The target was a putative transcriptional regulator from Pseudomonadota.

Target sequence: MNKNIDNNAKPCPLATSLSILGDKWTLLIIRDLIQGKRRYGDFASSDENIPTNILANRLKRLLEHELIAKQAYQTRPTRYEYVLTESGCELLPSIQALAKWGNDHFDCKQPPKWFFGLTIKELKNKE

Starting nanobody binder, numbered sequentially along its chain: EVQLLESGGGEVQPGGSLRLSCAASGFTFSPPEMSWYRQAPGKQREWVSIIIFGGFTFYAESVKGRFTISRDNAKNTLYLQMSSLRAEDTAVYYCARPKSFYWYEPGEDDLYWGQGTLVTVKP

Nothing was assayed; every structure and every effect on binding was predicted by a model.

## Mutant 1: Y102V

With Y102V in the binder's CDR3 loop, predicted binding worsened relative to the starting design, which served as the reference. The tyrosine had only grazed target P112, yet the valine mutant could not be placed reliably on the target. So slight a contact did not explain the loss, and Y102 was retained.

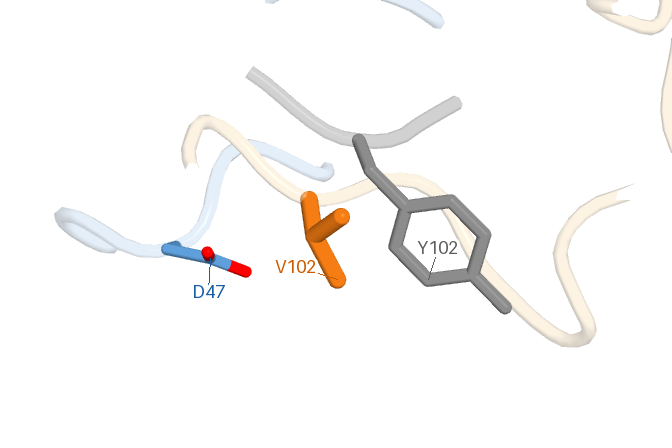
Y102V is shown with target D47, with the old side chain in gray, the new one in orange and the target residue in blue. Dashes in these pictures mark polar contacts in a single prediction; some don't hold up in repeat predictions, and the text doesn't count them.

## Mutant 2: F53D

When introduced into CDR2, F53D had little effect on predicted binding. Phenylalanine had rested against target G36 and R38, whereas aspartate formed salt bridges with target R38 and K126. Elsewhere, binder F58 lost contact with target L118. The new charge pairing may have just offset the lost packing, and the mutation was not kept.

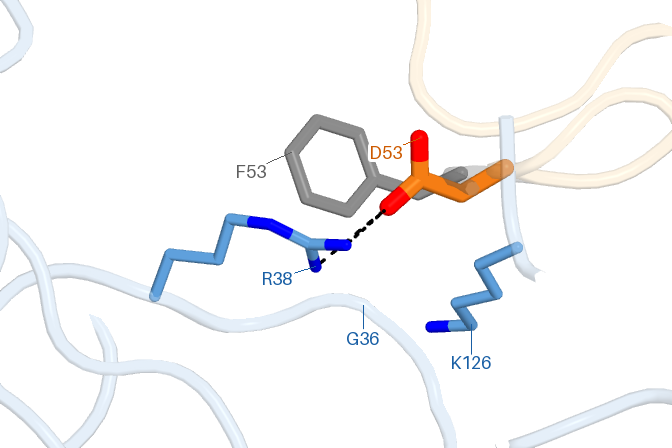
F53D is shown with target G36, R38 and K126.

## Mutant 3: E105V

The binder was altered by E105V in CDR3, and its modelled grip loosened greatly. The glutamate had lain along a target loop, hydrogen-bonding backbone to backbone with Q110 and packing against P112 and K113. It also made a hydrogen bond to the backbone of target K113 and a salt bridge to its side chain. Valine gave no dependable model of the complex, plausibly because its short, nonpolar side chain could not supply that polar bonding.

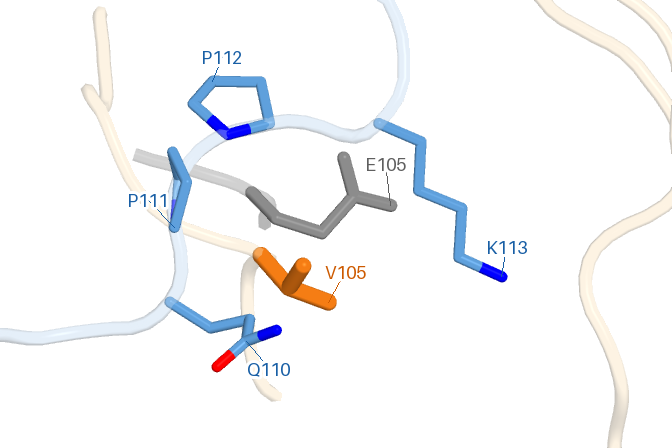
E105V is shown with target Q110, P111, P112 and K113.

## Mutant 4: E105Y

E105Y was computed to be strongly unfavorable. No trustworthy binding arrangement emerged to replace the glutamate's hold on target Q110, P112 and K113. Tyrosine can form hydrogen bonds, but its hydroxyl sits at the end of a large, rigid ring and probably could not take up the same position.

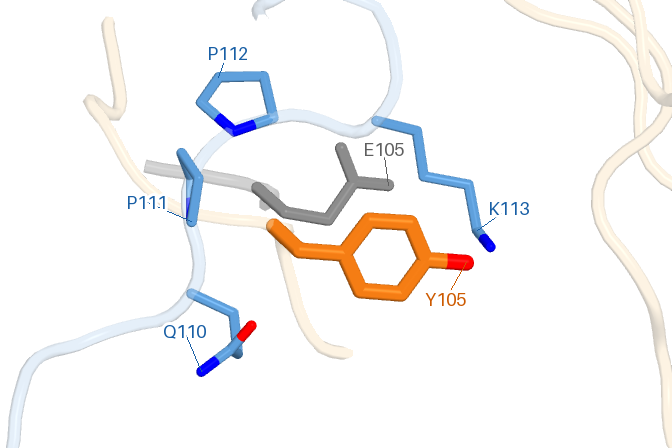
E105Y appears beside target residues Q110 to K113.

## Mutant 5: E105G

For E105G, the verdict was much weaker predicted binding. Glycine retained the backbone groups that had bonded to target Q110, but the mutant had no well-defined position on the target. Loss of the side-chain contacts with target P112 and K113, perhaps with added loop flexibility, was the likely cause. E105 stayed in the reference.

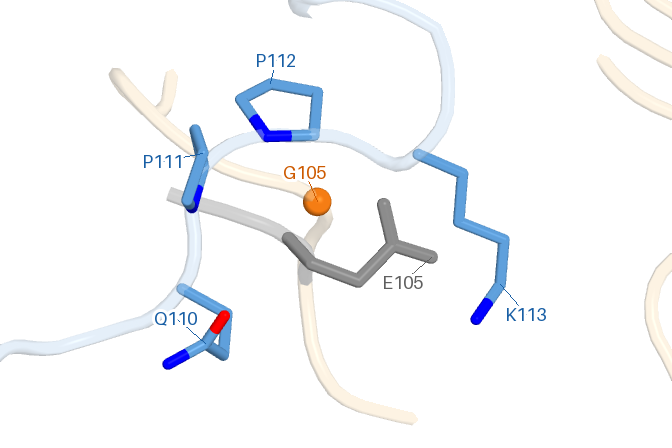
E105G, laid onto the reference's pose, is shown with target Q110 to K113.

## Mutant 6: Y102L

Introducing Y102L left predicted binding about the same. Like tyrosine, leucine brushed target P112; it also lightly touched target Q35, while binder E105 gained packing against target Q110. Leucine may have suited the loop better than valine because valine branches next to the backbone and restricts its shape. The reference was unchanged.

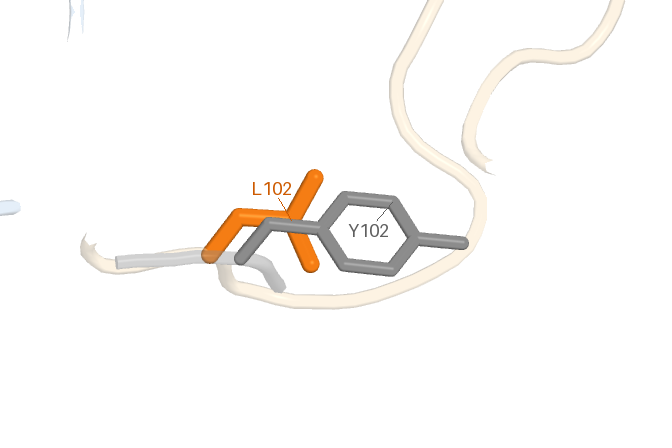
Y102L is shown with no target residue close enough to be drawn.

## Mutant 7: W103I

The CDR3 mutation W103I loosened the binder's predicted grip. Tryptophan had packed against target R31, D47 and K109 and hydrogen-bonded to D47, while its backbone bonded to target Q35. With isoleucine, the complex could not be modelled with confidence. A smaller, branched side chain presumably could not replace the broad, flat ring, and the mutation was dropped.

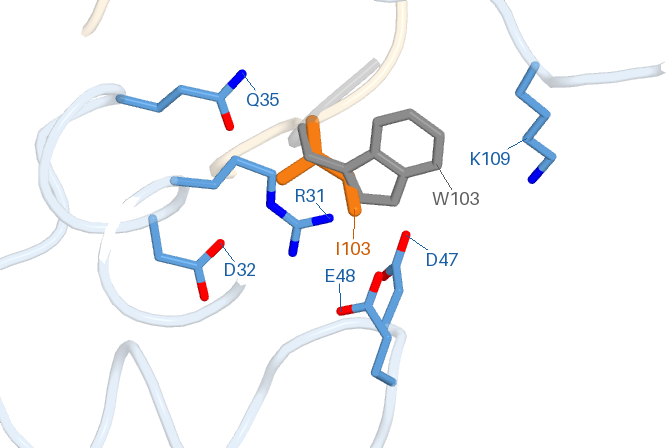
W103I is shown among target R31, D32, Q35, D47, E48 and K109.

## Mutant 8: Y104D

Y104D, also in CDR3, was predicted to be highly unfavorable and was discarded. Tyrosine had lain against target K109, whereas the aspartate mutant found no reliable placement. An acid might seem a natural partner for lysine, but much of a lysine side chain is hydrocarbon, and aromatic packing against it may have mattered more than charge.

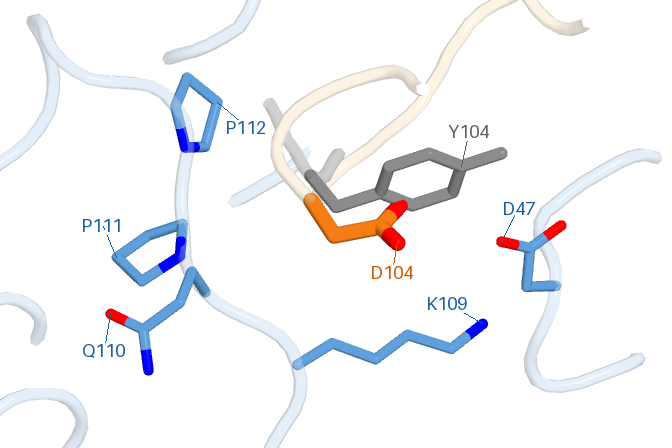
Y104D is shown with target D47 and K109 to P112.

## Mutant 9: W103F

With W103F, computed binding held steady. Phenylalanine kept the contact with target R31 and exchanged those with D47 and K109 for packing against target P112 and F115. Binder Y102 took over the backbone hydrogen bond to target Q35, while binder F58 and E105 lost their packing against target L118 and P112, respectively. Together with W103I, this suggested that an aromatic ring mattered more than the hydrogen bond to target D47. The reference kept W103.

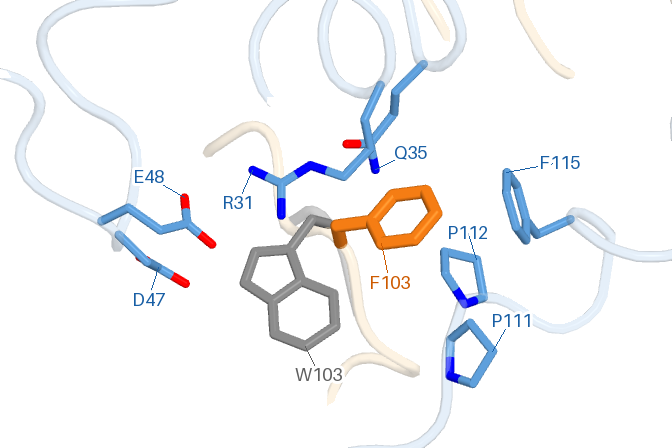
W103F appears with target residues including R31, Q35, D47, P112 and F115.

## Mutant 10: E105Q

When placed in the binder, E105Q had no appreciable effect on predicted binding. Glutamine lost the salt bridge but preserved the hydrogen bonds to the backbones of target Q110 and K113, as well as the packing against P112 and K113. Reach and hydrogen bonding therefore seemed more important here than negative charge. The mutation was not carried forward.

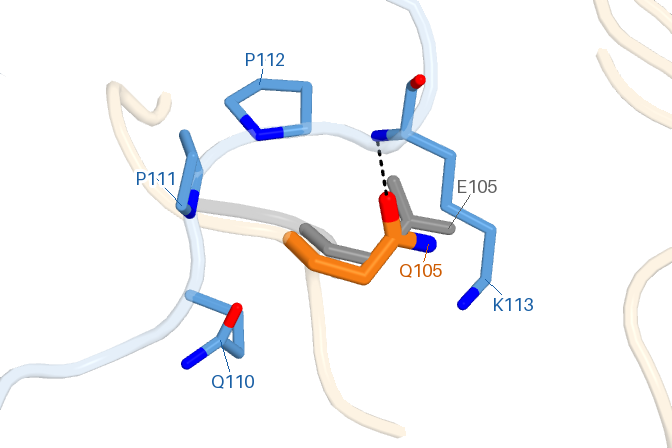
E105Q is shown with target Q110 to K113.

## Mutant 11: F53H

The binder was altered by F53H, and its modelled grip tightened. Histidine gave up phenylalanine's contact with target R38 but still packed against target G36, and it added a hydrogen bond to that residue's backbone. A polar ring apparently suited this loop by combining packing with hydrogen bonding, as neither phenylalanine nor aspartate had done. This mutant became the reference.

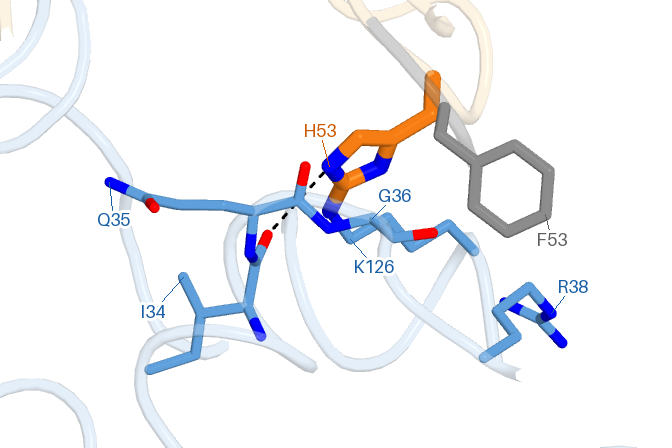
F53H is shown with target I34, Q35, G36, R38 and K126.

## Mutant 12: F56V

F56V in CDR2 was computed to be favorable. Phenylalanine had touched target E122 and N125, while valine kept only the E122 contact. Elsewhere, binder F58 gained packing against target G117, binder F101 met target G36, and binder N73 hydrogen-bonded to target E127. The smaller side chain may have let the surrounding surfaces settle together. The reference now carried F53H+F56V.

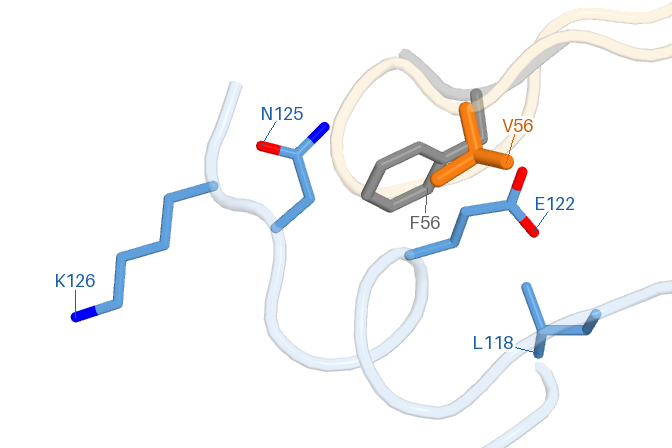
F56V is shown with target L118, E122, N125 and K126.

## Mutant 13: E105W

With E105W, predicted binding worsened sharply. Tryptophan maintained the backbone bond with target Q110 and the packing against P112 and K113, but lost both the salt bridge and the hydrogen bond to the K113 backbone. Since glutamine had managed without the salt bridge, the missing hydrogen bond, possibly compounded by bulk, was the likelier cause. The mutation was rejected.

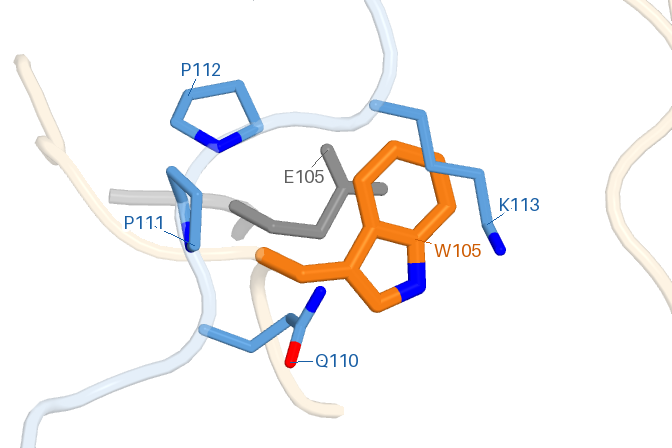
E105W appears beside target Q110 to K113.

## Mutant 14: E105V

Introduced this time into the F53H+F56V reference, E105V again severely impaired predicted binding. Of the glutamate's contacts, only the backbone bond with target Q110 survived. Binder W103 also lost its hydrogen bonds to target Q35 and D47, and binder F101 left target D42. New contacts from binder V56 to target L118, and from binder F101 and Y102 to target Q35, evidently did not compensate, so E105 remained.

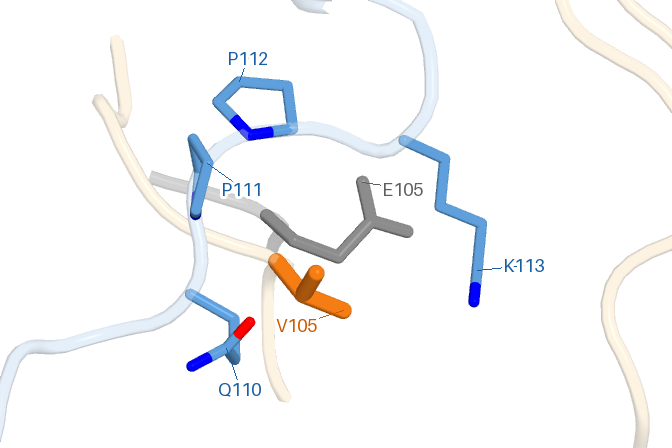
E105V is shown with target residues Q110 to K113.

## Mutant 15: I52W

Altering CDR2 by I52W loosened the binder's expected hold. Isoleucine had packed against target W114, and tryptophan additionally reached target L118, L123 and K126. Binder H53 gained hydrogen bonds to the backbones of target Q35 and G36, and binder F101 traded target D42 for Q35. However, binder I50 lost target W114, and binder F58 lost target L118. The large ring probably displaced its neighbors from useful contacts, and I52 was retained.

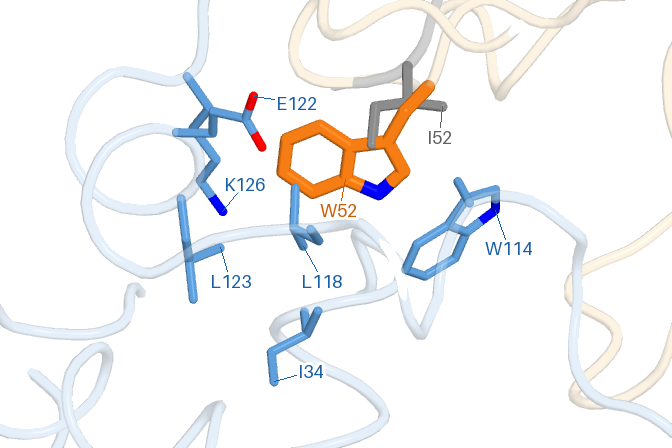
I52W is shown among target I34, W114, L118, E122, L123 and K126.

## Mutant 16: G54N

G54N in CDR2 was predicted to be favorable. In the reference, glycine had only skimmed target N125, K126 and E127. Asparagine hydrogen-bonded to the backbones of target E122, L123 and N125, and its own backbone bonded to N125. Binder H53 regained its bond to target G36 and binder V56 reached target N125, although binder F58 lost target G117. The amide likely satisfied backbone groups left exposed where a target helix gives way to a loop. The mutation was kept.

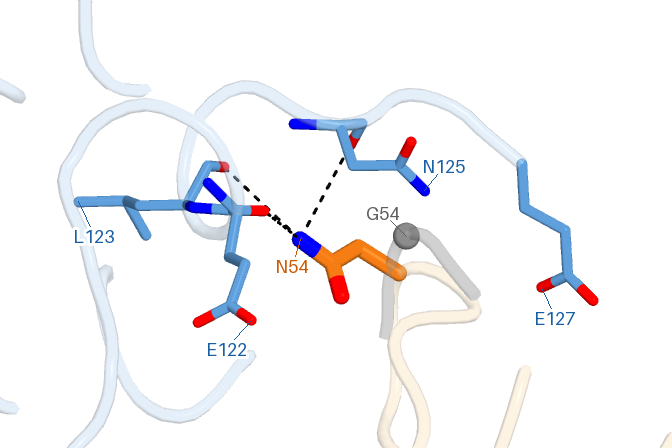
G54N is shown with target E122, L123, N125 and E127.

## The final design and what the predictions favored

The best design carried F53H+G54N+F56V. It was predicted to bind far better than the starting design, and its interface was modelled with confidence.

Final sequence: EVQLLESGGGEVQPGGSLRLSCAASGFTFSPPEMSWYRQAPGKQREWVSIIIHNGVTFYAESVKGRFTISRDNAKNTLYLQMSSLRAEDTAVYYCARPKSFYWYEPGEDDLYWGQGTLVTVKP

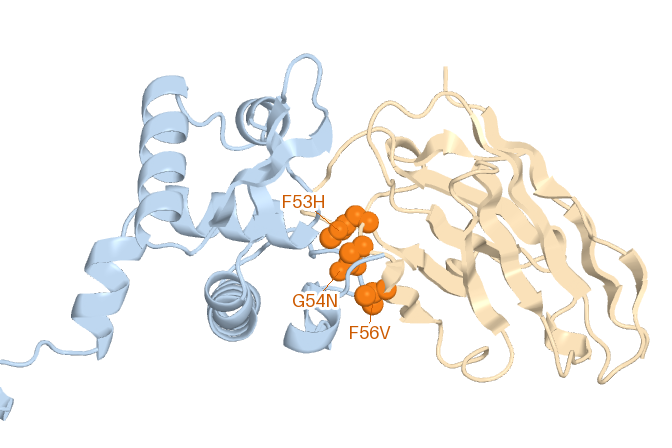
The whole final complex is shown with the target in pale blue, the binder in pale orange and the side chains changed by F53H+G54N+F56V as orange spheres.

In the binder's CDR3, the predictions favored glutamate or glutamine at 105 to bond with the backbone of target K113, an aromatic ring at 103 against target R31, and tyrosine at 104 against target K109. Position 102 tolerated tyrosine or leucine. Binder F101 packed against target G36, K37 and D42 but was never varied.

In CDR2, they favored polar side chains able to bond with the target's backbone, namely histidine at 53 and asparagine at 54, alongside a compact valine at 56. Binder I50, I52 and F58 supplied a hydrophobic patch for target W114, although only position 52 was tested. The changes to avoid, according to the predictions, were tryptophan's bulk at 52, valine at 102, loss of the ring at 103 and, above all, aspartate at 104 or a residue at 105 without the reach and hydrogen bonding that glutamate and glutamine shared.